# Editing a minibinder against a Caulobacteraceae winged helix-turn-helix protein

The target was a winged helix-turn-helix domain-containing protein from Caulobacteraceae.

Target sequence: MISDFLDSDEPGPPSVAAKGLRREAGVGPARVEAGVFIETSPAGRLARVVGPGEPIQDEGVWATDGRFRELDADPADPRQAAAVDRRVRVFKARLDCLMSHAGAARLADLLATVHDRTQDERLAITQQELGALVGLRRATVNEALQALQDRKIVRIGRGRVDICNPEGLAAAACGCESGLADPDMGS

Starting binder: MSSSFADEIASLLKLFKDLEKNDPGSHKVDSLSGVVVELDDERKKVVIEFIRDKIELIISAQS

Modelled complex:
């Protein structure tokens, strides 16, 4: 009787992550159930944004509070070459973005993507965190956000950015993250 | 050995060398796709980081 009230169709209870919790390389794949995880390079730069229903396949950091499930070891040991190939393709796409788009457009794209994944107008991401991810000094981030605020696209708050005009934000964004939404398809 | 990995490392090293020998400030470099692009100093720094990390990733996959 008692055990009959546990999860009948779930592989187990989900894990909880607080914003800022890191996930190290080699820990294994997980699936985001809520919140936003950001895969990063070893240097901490944005590689790919991972939202609900999508797999975490690399090291990174939780951009929001979140929930996730560790994926089973089948394939807990994907072929090392296949896993590396996927990471190489993600890094190549990010390199192409960095070489093609200015910091303001990359910053807008990150904000637009996190907003889309959370469905929340209030993004509790600091200017320092944004700078570390996008590769901009905090002063440069502030200047880019001020320009967006002057256009009424965002509102700057203490430790957060509010999205006031999602369409205007998307128009300012480079759009590169949408090509990385499904890492299994490798675009 | 796969020529794609060796070619990829060679291309990344060439891009790295091009970034290292150009003057500070914006300058044009050949991209990995063969398109000439212009990079400012902030982007150049992050591109160099990603080149290093990508080369290390490829090398670790061969060991």
């Amino acid at each position: 009787m008692i055990s009959d009230f546990l999860d009948s169709d779930e592989p187990g209870p989900p894990s909880v992550a607080a914003k800022g919790l890191r996930r190290e390389a080699g820990v294994g794949p997980a699936r985001v159930e809520a919140g936003v995880f950001i895969e990063t390079s070893p240097a901490g730069r944005l590689a790919r944004v991972v939202g609900p229903g999508e797999p975490i396949q690399d090291e990174g950091v939780w951009a929001t509070d979140g929930r996730f499930r560790e994926l089973d070891a089948d394939p807990a040991d994907p072929r090392q070459a296949a896993a590396v190939d996927r990471r190489v393709r993600v890094f190549k796409a990010r390199l192409d973005c960095l070489m093609s788009h200015a910091g303001a457009a990359r910053l807008a794209d990150l904000l637009a993507t996190v907003h889309d994944r959370t469905q929340d107008e209030r993004l509790a991401i600091t200017q320092q965190e944004l700078g570390a991810l996008v590769g901009l000094r905090r002063a440069t981030v502030n200047e880019a956000l001020q320009a967006l605020q002057d256009r009424k696209i965002v509102r700057i708050g203490r430790g957060r950015v509010d999205i006031c005009n999602p369409e205007g934000l998307a128009a300012a964004a480079c759009g590169c993250e949408s090509g990385l939404a499904d890492p299994d398809m490798g675009s | 050995m796969s020529s794609s990995f060796a070619d990829e490392i060679a291309s990344l090293l060439k891009l790295f060398k091009d970034l290292e020998k150009n003057d500070p400030g914006s300058h044009k470099v050949d991209s990995l796709s063969g398109v000439v692009v212009e990079l400012d100093d902030e982007r150049k720094k992050v591109v160099i980081e990603f080149i290093r990390d990508k080369i290390e990733l490829i090398i670790s996959a061969q060991s």

Nothing was measured: every structure and every effect on binding here was a computed prediction.

## Design 1: Leu39Arg, Phe50Ile, Leu57Met

These edits were predicted to weaken binding. Originally, the binder's loop residue Leu39 lay against target Met99. On binder helix 2, Leu57 met target Arg87 and Val88, while Phe50 nestled among target Ser41, Arg45, Phe91, Arg94, Leu95 and Leu98. The variant could not be placed reliably, and the edits' effects could not be separated.

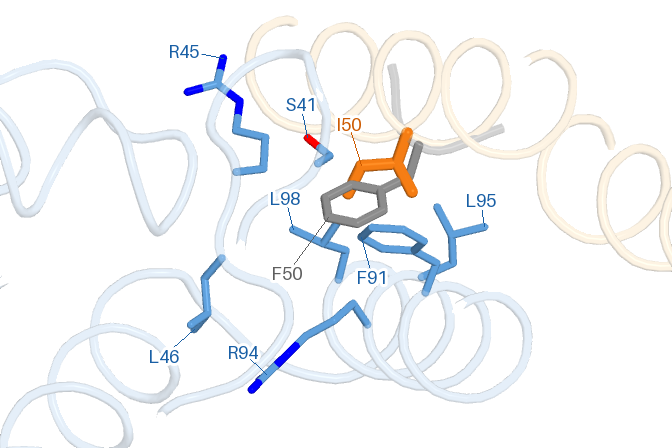
Phe50Ile near target Phe91, Leu95 and Leu98, with the old side chain gray, the new one orange and target residues blue. Each close-up shows one of several predicted models, with close polar atoms joined by dashes; the discussion ignores those that don't recur across predictions.

## Design 2: Val46Tyr, Glu49Lys, Phe50Leu

Predicted affinity was lower with these helix 2 edits. Val46 had contacted target Arg45, Leu98 and Gly135, and Glu49 had formed a salt bridge with that arginine. Charge reversal, a bulky tyrosine or loss of the Phe50 ring could each have hurt, but no dependable complex emerged.

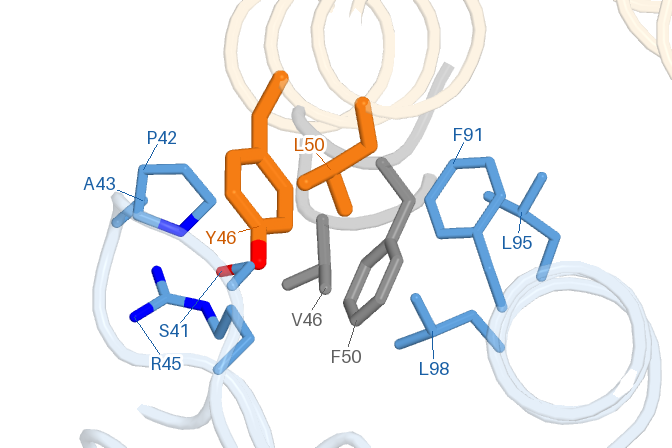
Phe50Leu and Val46Tyr with target Arg45, Phe91, Leu95 and Leu98.

## Design 3: Glu8His, Lys45Gln, Asp53Asn

This combination was predicted to be harmful. Glu8, on helix 1, had only grazed target Val88. On helix 2, Asp53 had rested against target Pro42 and Phe91, and Lys45 had sat near the like-charged target Arg45. Any relief of that repulsion was not enough, and the binding mode became uncertain.

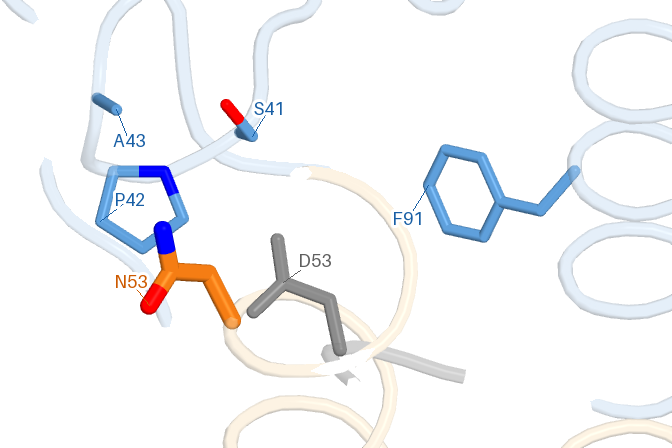
Asp53Asn beside target Ser41, Pro42, Ala43 and Phe91.

## Design 4: Phe50Ile

Alone, this edit was predicted to be damaging, and it left no credible binding arrangement. Isoleucine is hydrophobic, but it is smaller and branches next to the backbone. It probably could not fill the space the flat ring had occupied among target Phe91, Leu95 and Leu98.

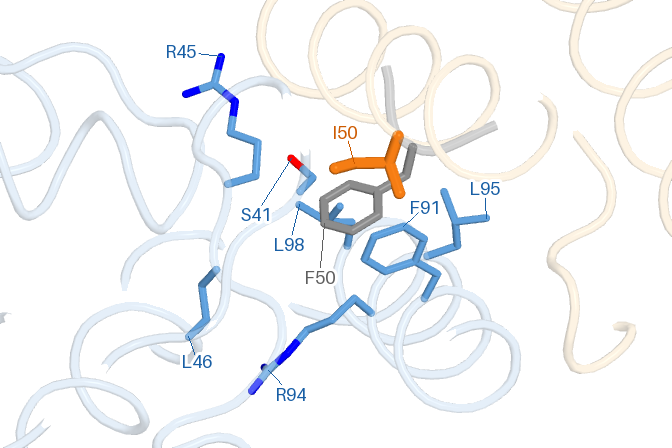
Phe50Ile among target Arg45, Phe91, Arg94, Leu95 and Leu98.

## Design 5: Arg43Asp, Lys45Gln, Val46Tyr

Binding was predicted to weaken with these helix 2 edits. Arg43 had hydrogen-bonded to the backbone of target Leu98 and His101, which a short aspartate with no donor group would struggle to do. With two other edits present and the complex unresolved, that remained only one possible cause.

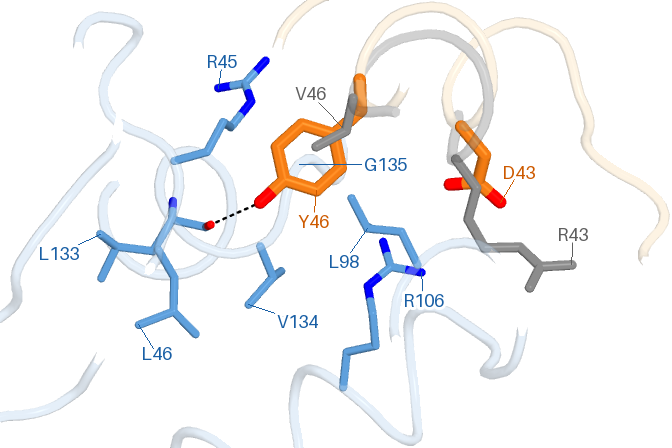
Val46Tyr and Arg43Asp near target Arg45, Leu98, Arg106 and Gly135.

## Design 6: Leu57Phe

This edit was predicted to be tolerated, with about the same affinity. The ring kept leucine's contacts with target Arg87 and Val88 and also reached Phe91, to no evident benefit. The starting binder remained the parent sequence.

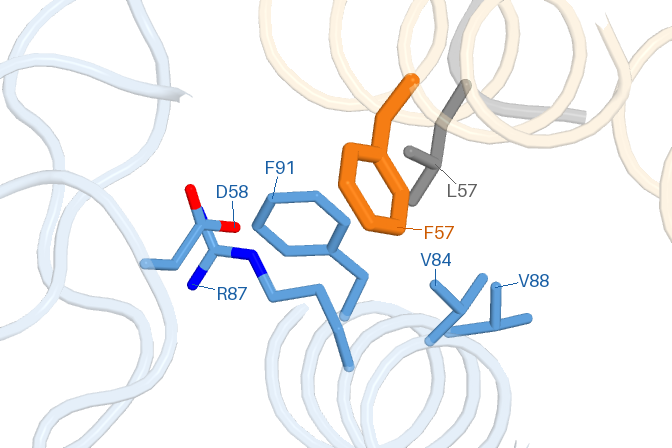
Leu57Phe beside target Arg87, Val88 and Phe91.

## Design 7: Val47Thr

Val47Thr was predicted to strengthen binding and entered the parent sequence. On helix 2, valine had pressed against target Leu95, Leu98 and Met99, whereas the similarly sized, more polar threonine only brushed them.

Binder Leu57 gained target Phe91, and binder Arg43 moved against target Ala102 and near the positive Arg106. Binder Leu15 and Ser31 lost target Met99. These mixed shifts did not clearly explain the gain.

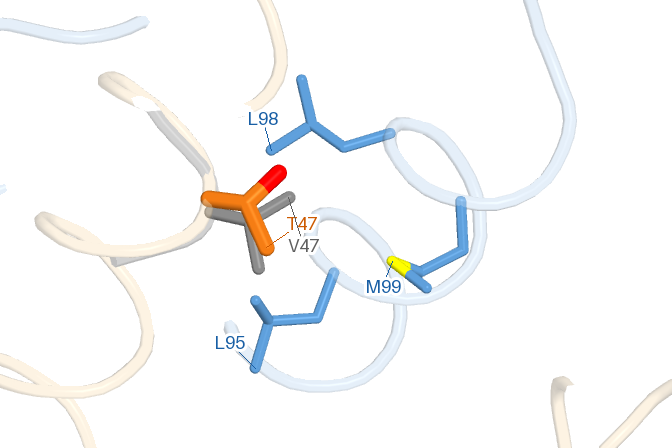
Val47Thr facing target Leu95, Leu98 and Met99.

## Design 8: Glu8Gly, Leu39Phe, Thr47Met

Predicted affinity was much lower, and the binder had no trustworthy placement. Glycine may have loosened helix 1, or the larger side chains at 39 and 47 may have crowded target Met99, which both old residues had bordered.

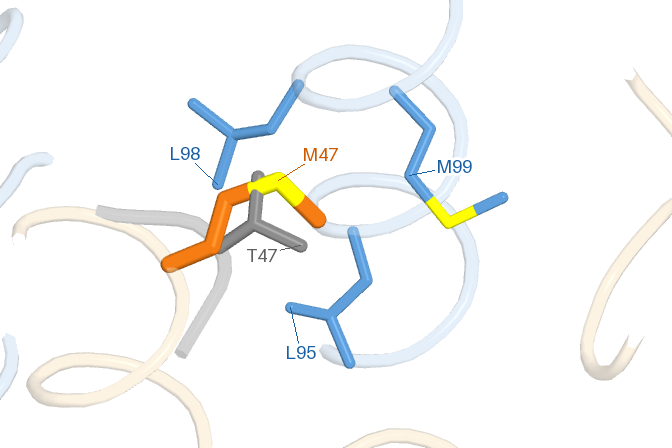
Thr47Met facing target Leu95, Leu98 and Met99.

## Design 9: Leu57Phe

In the parent sequence carrying Thr47, this edit was predicted to be very damaging. Leu57 had been touching target Arg87, Val88 and Phe91, but the variant could not be positioned with confidence. The contacts did not explain the contrast with design 6, which suggested a dependence on the surrounding sequence.

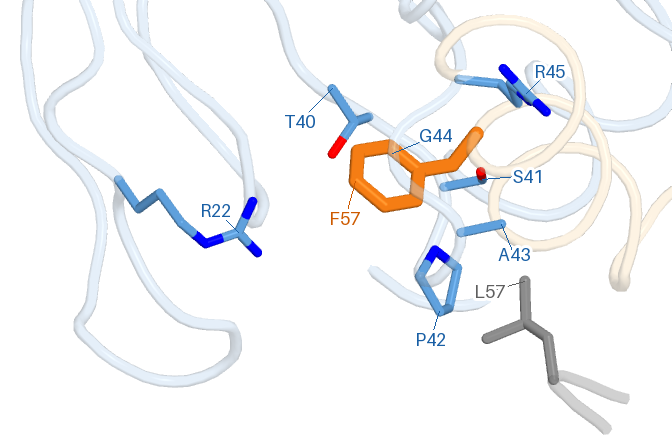
Leu57Phe, with the variant laid onto the earlier design's pose, shown with target Arg22 and Thr40 through Arg45.

## Design 10: Phe50Gln

This edit was predicted to weaken binding sharply and gave no reliable complex. A polar amide was presumably a poor substitute for a ring among target Phe91, Leu95 and Leu98. Together with the isoleucine result, this suggested that the site needed both bulk and nonpolar surface.

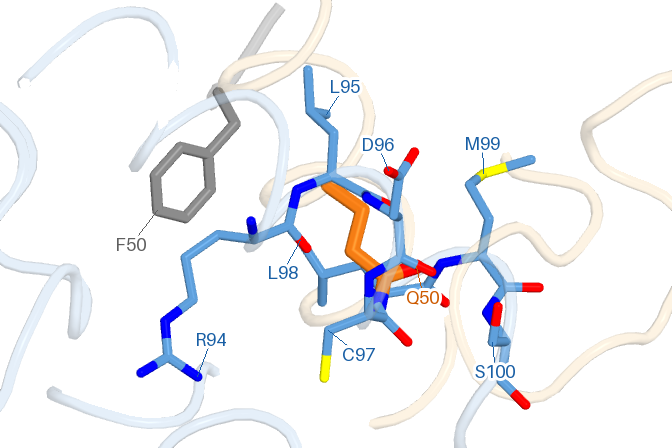
Phe50Gln, with the variant laid onto the earlier design's pose, shown with target Arg94 through Ser100.

## Design 11: Lys54Phe

Lys54Phe was predicted to be advantageous and joined Thr47 in the parent sequence. The helix 2 lysine had lain against target Phe91 and Lys92. Phenylalanine kept both and added Val88 and Leu95, probably covering this hydrophobic patch better while removing a positive charge beside Lys92.

Binder Glu8 also gained a salt bridge with target Lys92, and binder Leu15 regained target Met99, although binder Glu42 stopped resting against target Arg137.

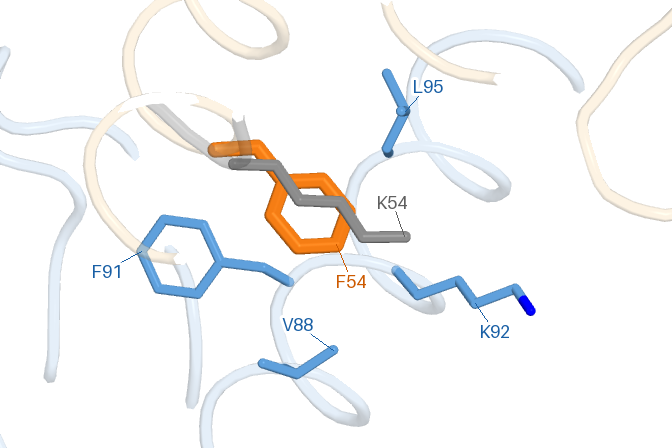
Lys54Phe among target Val88, Phe91, Lys92 and Leu95.

## Design 12: Asp53Met

This edit was predicted to be severely harmful. In the parent sequence, Asp53 had hydrogen-bonded to target Ser41 and the Ala43 backbone while touching Pro42. Methionine still touched Ser41 and Ala43 but lost both bonds and the proline contact, and binder Glu49 no longer lay against target Arg45. This target loop appeared to need a short polar partner.

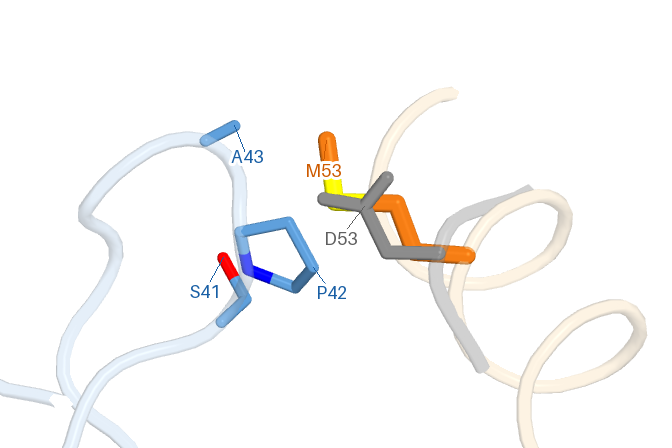
Asp53Met against target Ser41, Pro42 and Ala43.

## Design 13: Val37Thr, Phe50Ile, Leu57Ile

Predicted affinity fell steeply, and the arrangement of the complex was doubtful. Val37, on strand 2, had contacted target Met99, and Leu57 had contacted target Arg87, Val88 and Phe91. Phe50Ile was a plausible contributor given design 4, though the other edits were never isolated.

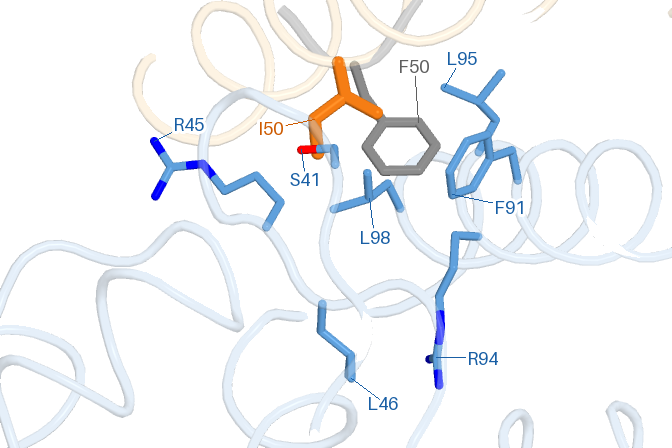
Phe50Ile within reach of target Phe91, Arg94, Leu95 and Leu98.

## Design 14: Glu8Asp, Arg43Gln, Leu57Phe

Together these edits were predicted to be helpful, and all entered the parent sequence. Asp8 kept the salt bridge to target Lys92 with less surface contact. Gln43 preserved arginine's hydrogen bonds to the target backbone at Leu98 and Met99 and added His101. It gave up touching Ala102 but removed a like charge near target Arg106.

Phe57 kept target Arg87 and traded Val88 and Phe91 for Val84. Binder Glu42 settled against target Arg137 and Thr140, and binder Ala61 against target Val84, while binder Phe50 lost target Arg45. No single edit could be credited.

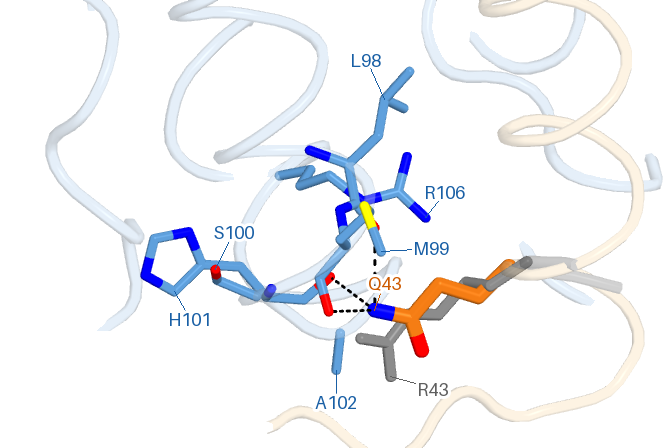
Arg43Gln near target Leu98, Met99, His101 and Arg106.

## Design 15: Ser31Asn, Glu38Ile, Ile51Ala

This set was predicted to weaken binding greatly, with no convincing complex. Ser31, on strand 1, had touched target Met99, and Ile51, on helix 2, had touched target Leu95. The loop residue Glu38 had no lasting target contact, so an effect on the binder's own fold was also possible.

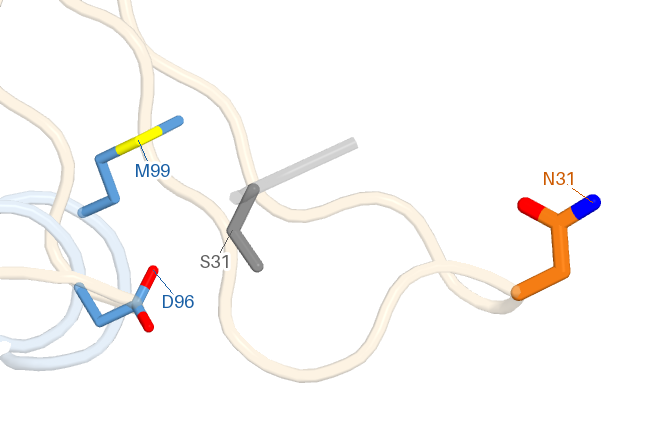
Ser31Asn, with the variant laid onto the earlier design's pose, near target Asp96 and Met99.

## Design 16: Ile51Ala

By itself, Ile51Ala was predicted to be harmful, though less so than the preceding set. Alanine still touched target Leu95, but its lone methyl probably covered it less well. Binder Ala61 also lost target Val84. New binder contacts, from Leu15 to target Leu95, Phe50 to target Arg45 and the Ser33 backbone to target Asp96, did not compensate.

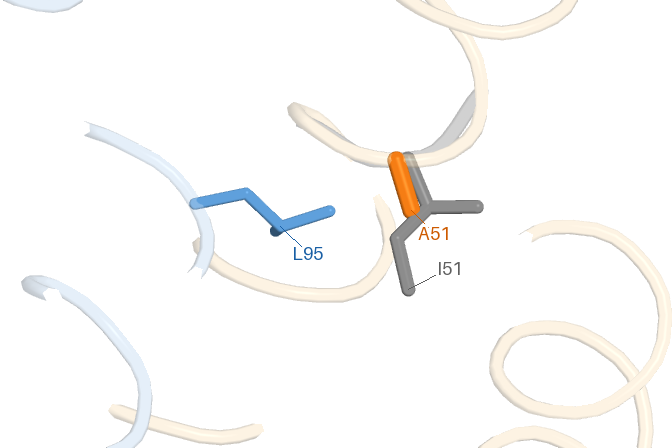
Ile51Ala beside target Leu95.

## The resulting binder and the target's preferences

Design 14 was the best overall, carrying Glu8Asp, Arg43Gln, Val47Thr, Lys54Phe and Leu57Phe. Its predicted affinity was far higher than the starting binder's, and its interface was modelled with confidence.

Final binder: MSSSFADDIASLLKLFKDLEKNDPGSHKVDSLSGVVVELDDEQKKVTIEFIRDFIEFIISAQS

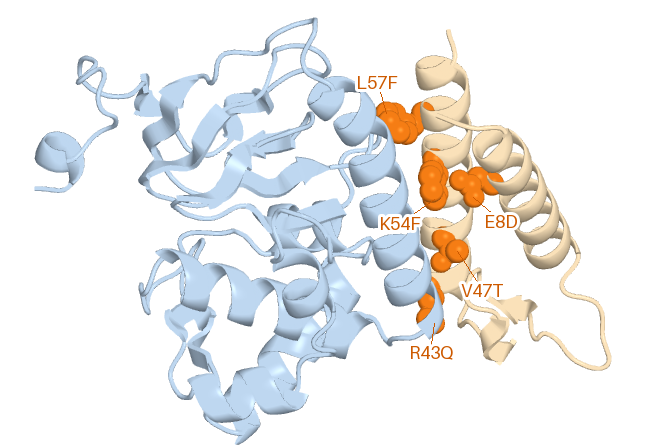
The whole final complex, with the target pale blue, the binder pale orange and side chains that differ from the start as orange spheres.

The predictions favored a nonpolar core along binder helix 2, facing target Val88, Phe91, Leu95 and Leu98. Single edits supported phenylalanine at 50 and 54, isoleucine over alanine at 51, and threonine over valine at 47. Binder Leu15, Val37 and Leu39 covered target Met99, while the value of Phe57 depended on context.

Around that core, they favored polar partners, most clearly binder Asp53 for the target's Ser41–Ala43 loop. The best design also paired binder Asp8, Glu42 and Glu49 with target Lys92, Arg137 and Arg45, respectively, and offered a neutral donor, Gln43, to the target backbone, though none was tested alone.

The predictions argued against a smaller or polar side chain at 50, trimming 51, and replacing Asp53 with a hydrophobic residue. Extra bulk at 39, 46 or 47 and a positive charge at 49 also looked unfavorable, but were tried only in combinations.